Researcher: The target is an acyl dehydratase from Actinomycetes, possibly a single domain: MRVFTSPDQLEDAVGADLGASDWLPITQERIDRFADATDDHQWIHVDPERAKAGPFGAPIAHGYLTAALLPALMRQIYRVEARMAVNYGLNKLRFPAPVRVGSSVRAVVRLVEVTKVADAVQVVSTATVEIRGETKPAVVAEVVGRFYL

The starting antibody Fv, numbered sequentially along each chain, is: VH: EVQLQESGPSLVKPSQTLSLTCSVTGDSISNSGASWIRKFPGNKLEYMGYIEAGGDTHYHPSLKSRISITRDTSKNQYYLQLNSVTTEDTATYYCARDNGEYWGQGTSVTVSS VL: DIVLTQSPATLSVTPGDSVSLSCRASQSVDVFLHWYQQKSHESPRLLIKYATLRFSGIPSRFSGSGSGTDFTLSINSVETEDFGMYFCQQGDSGPLTFGGGTKLEIK

A model of the two together, with the target as the first chain:
């Protein structure tokens, strides 16, 4: 895990591969909890018998579940020591491949841009959520964070 | 450290079946997939196919009728079977894991009568 | 099948030169393009994944750029250990395919 304590350290790391998180298994229980939280109980996510006969051969995670994992996965990779950190959003979000129940995912992060904005440092990163054993990732994203040091 | 090693015959006669093994050490194969790639004389690479962590397989269409990729998780091994080989199947065969992050050393196979 | 066309086929350079290797896809592969190095009698070695992400342990003189159909691998200040074959590979659509390769050789 890489730790940044100043804007200069962040600027010096632009273009760096910051590394990868650990593999996280995606369980049916996690998917069902996300379905409950978001009121999205489509059968492709929450009905194992019907999903087994469906286009993916198993239940799949919501695309937004895999995107929502990004803060937790990225925190394993790097941290900025700041008084406050703000998830400022995403410049890009794509879901190239589905995540079947029982698959494991990890995030891989590259630091793209660091900009001073008012009283914060804005950090833009590419984040890719890989699926173990698969050729295409679950998520391709450009994530924007703001850190008040 | 994850390591992969291919093994099998170096010489196979035309019309026979080529059978190769990829032995994995340093990690279990039950939670990962593997790919088989071959390099022809003349430095051309072909992605033959792969097996997902869940066991589903994906093959190059030109090989689909004669290729089989399988695994045995208790032995921590992947297998390639290529039926009805011709001299055009002469190549170095590699197994790879985690989208090409880990490769075996390769095994040279000549198909000749 | 998605055809990856690499150019030039051979690139002869002196150590210290900076070079760019091209890979052009017959249709968009988005960012799902990867670069490999293969030296004589060695296995392929992953350099760049997802067009721009340098793999762990790869020297910073290697960088990748592009998306869609046009991709570039750049080597800033070539070292003697860099001579060998370079392949692009697309992971967007089955069947997965490799480019024909670029040979980087000493002038």
């Amino acid at each position: 895990m890489r730790v940044f304590t100043s804007p200069d350290q962040l600027e010096d790391a632009v273009g760096a591969d910051l590394g990868a998180s650990d593999w996280l298994p995606i369980t049916q229980e996690r998917i069902d909890r996300f379905a409950d939280a978001t009121d999205d109980h489509q059968w492709i996510h929450v009905d194992p018998e019907r999903a087994k006969a469906g286009p993916f051969g198993a239940p799949i995670a919501h695309g937004y579940l895999t995107a929502a994992l990004l803060p937790a996965l990225m925190r394993q990779i790097y941290r900025v020591e700041a008084r406050m950190a703000v998830n400022y959003g995403l410049n890009k979000l794509r879901f190239p491949a589905p995540v079947r129940v029982g698959s494991s995912v990890r995030a891989v992060v590259r630091l793209v841009e660091v900009t001073k904005v008012a009283d914060a440092v804005q950090v833009v990163s590419t984040a890719t959520v890989e699926i173990r054993g698969e050729t295409k990732p679950a998520v391709v994203a450009e994530v924007v964070g703001r850190f008040y040091l | 450290e994850v390591q992969l090693q291919e093994s099998g015959p170096s010489l196979v006669k035309p019309s026979q079946t080529l059978s190769l093994t990829c032995s994995v050490t340093g990690d279990s194969i039950s939670n990962s997939g593997a790919s088989w790639i071959r390099k022809f004389p003349g430095n051309k690479l072909e992605y033959m196919g792969y097996i997902e962590a869940g066991g589903d397989t994906h093959y190059h269409p030109s090989l689909k009728s004669r290729i089989s990729i399988t695994r045995d998780t208790s032995k921590n091994q992947y297998y390639l079977q290529l039926n009805s080989v011709t001299t055009e199947d002469t190549a170095t065969y590699y197994c790879a894991r985690d989208n090409g992050e880990y490769w075996g050393q390769g095994t040279s196979v000549t198909v000749s009568s | 099948d998605i055809v990856l066309t690499q150019s030039p086929a051979t690139l002869s350079v002196t150590p210290g030169d900076s070079v760019s290797l091209s890979c052009r896809a017959s249709q968009s592969v988005d960012v799902f393009l990867h670069w490999y190095q293969q030296k004589s009698h060695e296995s392929p070695r992953l350099l760049i994944k997802y067009a721009t992400l340098r793999f762990s342990g790869i020297p910073s003189r290697f960088s990748g750029s592009g998306s869609g159909t046009d991709f570039t691998l750049s080597i800033n200040s070539v070292e003697t250990e860099d001579f060998g074959m370079y392949f692009c590979q697309q992971g967007d659509s089955g069947p997965l395919t490799f480019g024909g390769g670029t040979k980087l050789e000493i002038k």

Where do they meet?

Modeller: The heavy chain faces the target loop from R132 to P137. The light chain reaches that loop's end and strands bearing K92, V108, R110, E130 and V140. All structures and outcomes here are computed, with no experimental confirmation.

Researcher: The first step swaps light Y to L at position 50 and light G to K at position 91. What happens?

Modeller: It scores far below the parent, with no reliable placement on the target. Light Y50 lies against target T128, E130 and P137 and hydrogen-bonds to E130, which leucine cannot do. Lysine also adds bulk and charge near target K136. Either swap could be responsible.

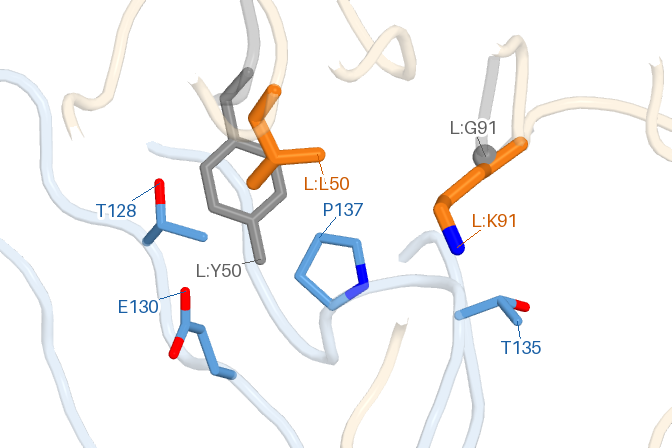
Light Y to L at position 50 and G to K at position 91 near target T128, E130, T135 and P137, with old side chains gray, new ones orange and target residues blue. Each close-up shows one of several predicted models, with close polar atoms joined by dashes; only those that persist from model to model count as bonds in the text.

Researcher: And heavy G to V at position 33, in CDR-H1?

Modeller: That is predicted to be beneficial and becomes the parent. Glycine only grazes target G133, whereas valine rests against G133 and E134. Heavy N31 and A53 gain backbone hydrogen bonds to G133, though salt bridges to target R132 and R100 disappear. A closer fit around the loop seems to outweigh those losses.

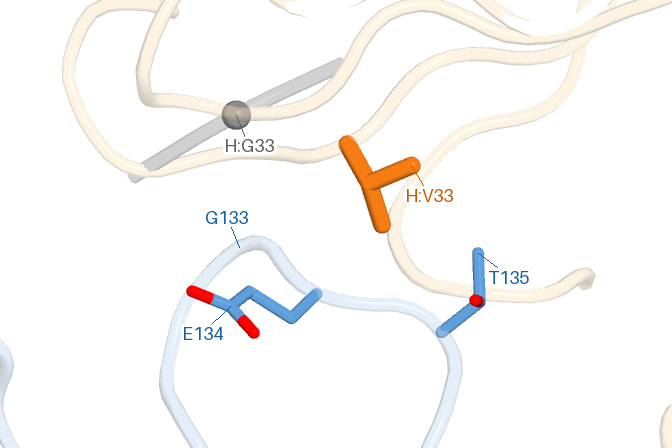
Heavy G to V at position 33, with target G133, E134 and T135.

Researcher: What about heavy V to Y at position 33 with heavy N to H at position 99?

Modeller: The pair comes out far behind in the prediction. Tyrosine extends the contact to target T135, while histidine, in CDR-H3, trades asparagine's hydrogen bond to the E134 backbone for one to the T135 backbone. Crowding or the displaced bond could explain it.

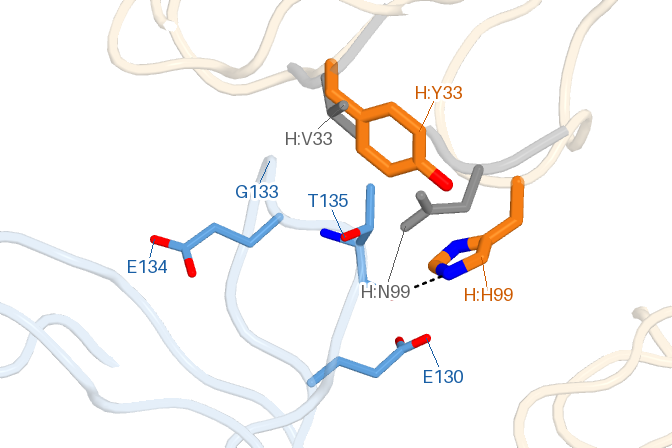
Heavy V to Y at position 33 and N to H at position 99, with target E130 and G133 to T135.

Researcher: Light F to W at position 32, plus light R to N at position 54?

Modeller: This is expected to hurt. Tryptophan keeps target P96, K136 and P137 but loses V140, while position 54 stays peripheral. The binder shifts, regaining the salt bridges to R132 and R100 but losing heavy N31's bond to G133. The larger ring may be unsettling the fit.

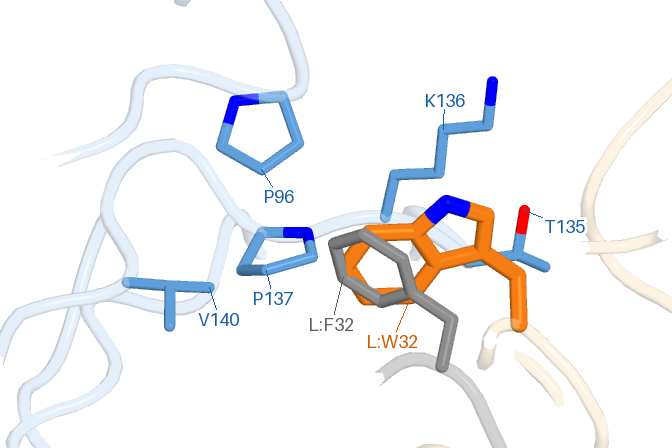
Light F to W at position 32, with target P96, T135 to P137 and V140.

Researcher: Heavy N to S at position 99, with light L to K at position 53?

Modeller: It is predicted to bind far worse, and the binding geometry becomes uncertain. Serine may be too short for asparagine's backbone bond. Light L53, in CDR-L2, touches target D17, V108 and R110, so lysine would bring charge beside a valine and an arginine. Their effects cannot be separated.

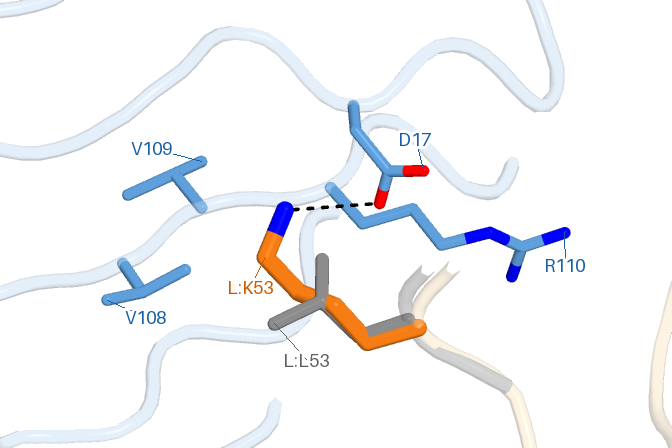
Light L to K at position 53, with target D17 and V108 to R110.

Researcher: Suppose heavy N goes to L at position 31 and heavy N to Q at position 99.

Modeller: That scores far below the parent. Leucine preserves the contacts with target R132 and G133. Glutamine still touches T135 but loses the E134 backbone bond, and a new bond from heavy E52 to the T135 backbone apparently cannot compensate. Asparagine's exact reach may matter, though position 99 never changes alone.

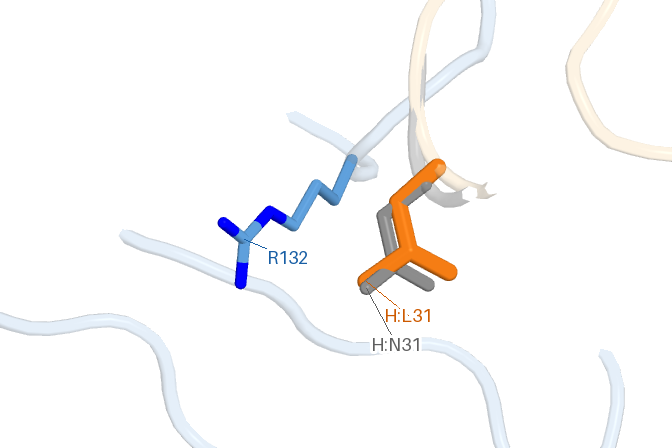
Heavy N to L at position 31, beside target R132.

Researcher: How about heavy G to R at position 54 and light L to F at position 53?

Modeller: They come out ahead in the prediction, and both carry forward. Arginine gives an unengaged CDR-H2 position contact with target R100, despite their like charges. Phenylalanine keeps leucine's contacts and adds V109, plausibly covering the strand more fully. Neither earns the credit alone.

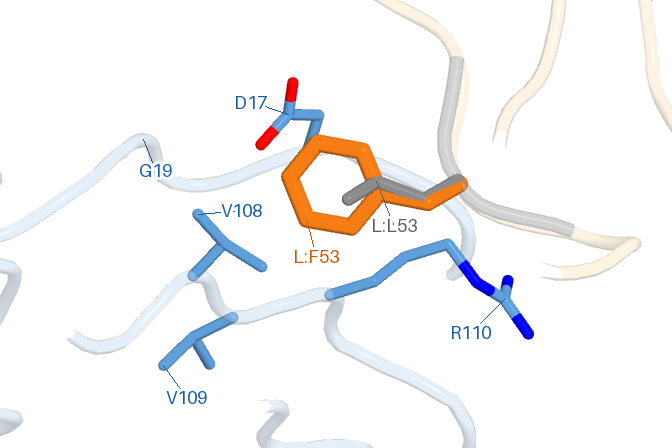
Light L to F at position 53, with target D17, G19 and V108 to R110.

Researcher: Heavy S to R at position 32 and heavy A to P at position 53?

Modeller: These are predicted to be strongly deleterious, leaving no dependable arrangement of the complex. Proline lacks the backbone NH that heavy A53 may use to bond with target G133. Arginine, replacing a serine that just brushes G133, could crowd the loop or repel R132.

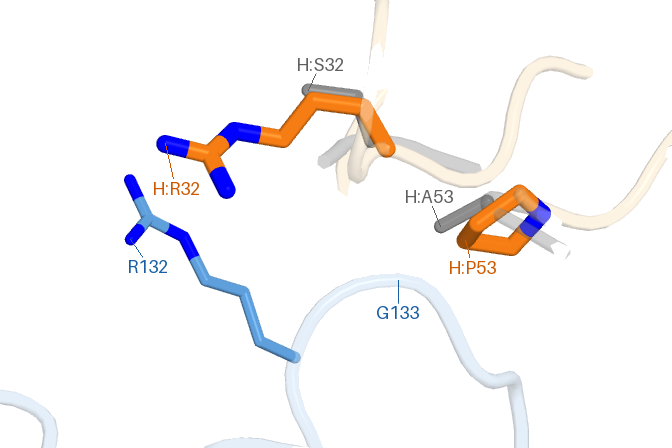
Heavy S to R at position 32 and A to P at position 53, laid onto the parent's pose by target R132 and G133.

Researcher: Heavy E to L at position 52, together with light F to L at position 32?

Modeller: This is predicted to bind better and becomes the parent. Heavy leucine lies against target E134, removing a pairing of negative charges. Light leucine, in CDR-L1, keeps only P137 from the ring's contacts, and light D92 loses its salt bridge to K136. Relieved repulsion is a plausible cause, but the smaller light side chain may contribute.

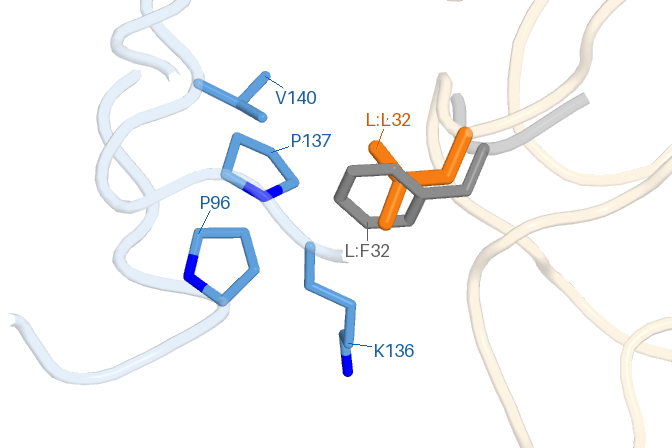
Light F to L at position 32, with target P96, K136, P137 and V140.

Researcher: What of heavy A to V at position 53 and light D to L at position 92?

Modeller: The step falls far behind in the prediction. Both positions keep their backbone bonds, to target G133 and K136 respectively, so local contacts explain little. Elsewhere, the parent's salt bridges from heavy R54 to target E134 and heavy E101 to target R106 vanish, suggesting a subtly disturbed fit.

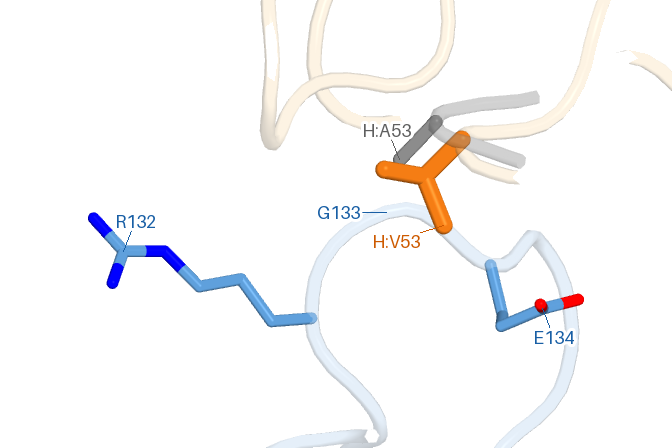
Heavy A to V at position 53, with target R132 to E134.

Researcher: Heavy L to P at position 52, with light R to Y at position 54?

Modeller: They score below the parent. Proline only skims target G133 and E134, giving up leucine's firmer contact, and heavy E101 loses its bridge to R106. Tyrosine remains at the margin like arginine, making proline the likelier cause.

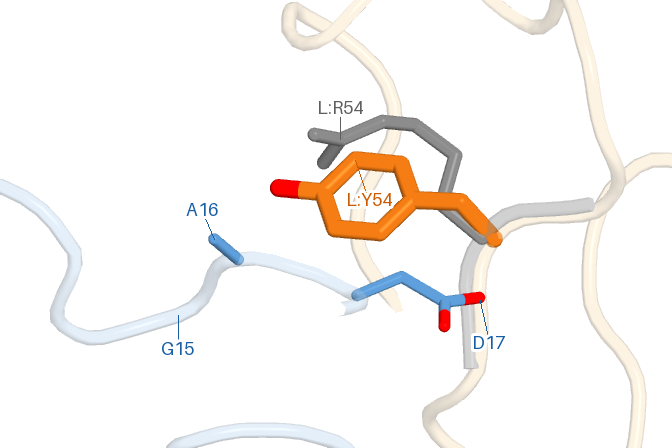
Light R to Y at position 54, with target G15 to D17.

Researcher: Light L to Y at position 32 and light T to S at position 52?

Modeller: The prediction is deleterious. Tyrosine recovers target P96, K136 and V140, light D92 regains its salt bridge, and serine keeps threonine's contacts with R110. The contacts do not explain the decline, and more of them need not mean a better design.

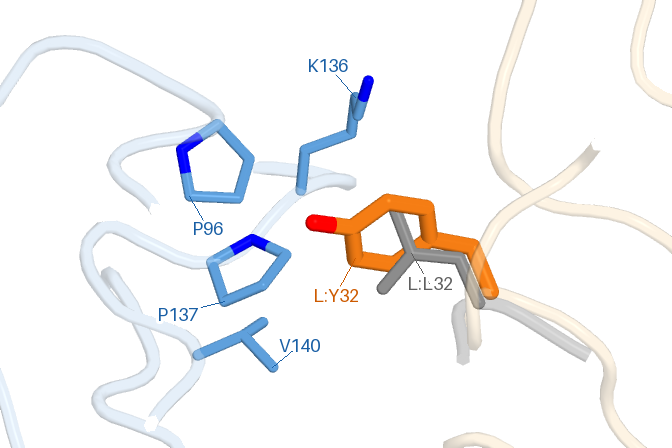
Light L to Y at position 32, with target P96, K136, P137 and V140.

Researcher: Heavy L to Q at position 52 and heavy A to G at position 53?

Modeller: That is predicted to be neutral, so the parent stays. Glutamine still lies against target E134 and adds hydrogen bonds to T135. Glycine keeps the backbone bond to G133 but loses alanine's close contact. Gain and loss may cancel.

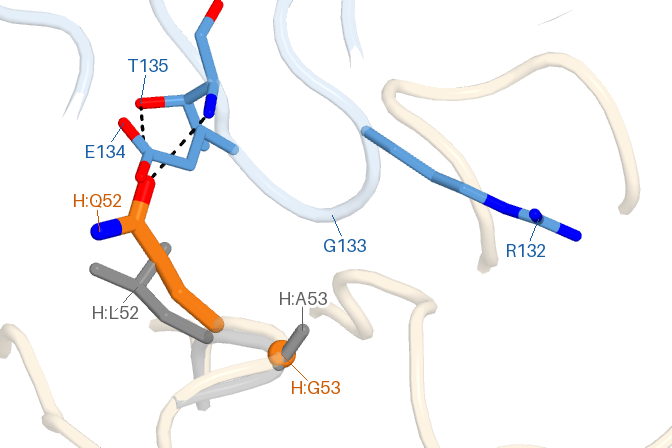
Heavy L to Q at position 52 and A to G at position 53, with target R132 to T135.

Researcher: And light F to D at position 53?

Modeller: It is expected to hurt badly. Aspartate forms a salt bridge with target R110 and a hydrogen bond to T126, but abandons D17, G19, V108 and V109. Light D30 switches from target K92 to R94, and heavy E101 loses R106. The new polar contacts appear a poor substitute for hydrophobic cover.

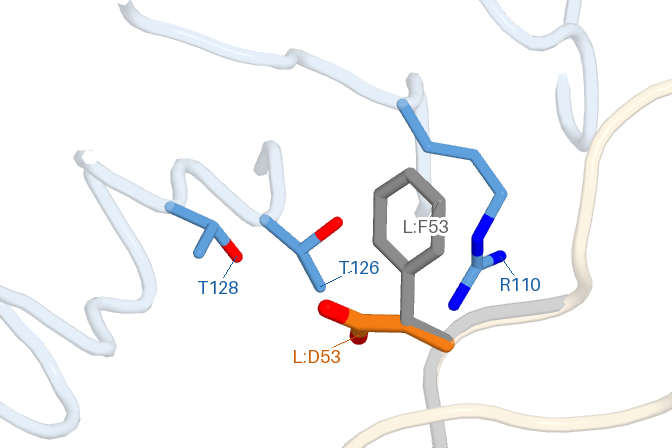
Light F to D at position 53, with the old binder laid onto the new pose by target R110, T126 and T128.

Researcher: Which design is best overall?

Modeller: The one carrying heavy V33, L52 and R54 with light L32 and F53. It scores far above the start, with a confidently predicted interface: VH: EVQLQESGPSLVKPSQTLSLTCSVTGDSISNSVASWIRKFPGNKLEYMGYILARGDTHYHPSLKSRISITRDTSKNQYYLQLNSVTTEDTATYYCARDNGEYWGQGTSVTVSS VL: DIVLTQSPATLSVTPGDSVSLSCRASQSVDVLLHWYQQKSHESPRLLIKYATFRFSGIPSRFSGSGSGTDFTLSINSVETEDFGMYFCQQGDSGPLTFGGGTKLEIK

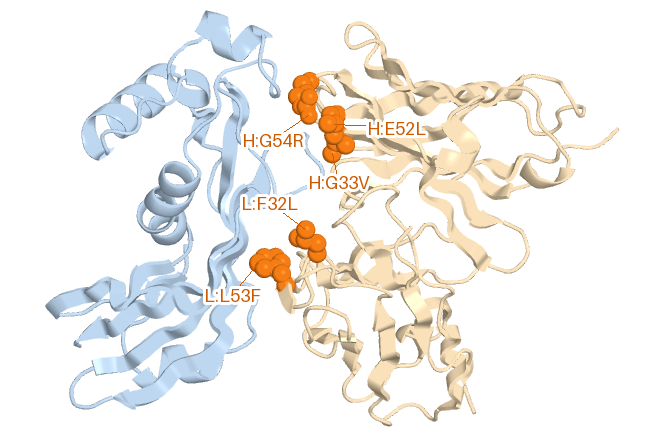
The final complex, with target pale blue, binder pale orange and side chains differing from the start as orange spheres.

Researcher: So what does this target want?

Modeller: The predictions favor a close fit around its G133 to T135 loop: valine at heavy 33, an uncharged leucine or glutamine at heavy 52, a small residue at heavy 53, and backbone hydrogen bonds from heavy N31, A53 and N99. On the strands, they favor a hydrophobic ring at light 53 over target V108 and V109, with light Y50 bonding to E130. The best design also has leucine at light 32 and salt bridges from heavy R54, heavy E101, light D30 and light K49.

They argue most directly against aspartate at light 53. Evidence from paired swaps also cautions against lysine there, proline at heavy 52 or 53, large rings at heavy 33 or light 32, and replacing heavy N99.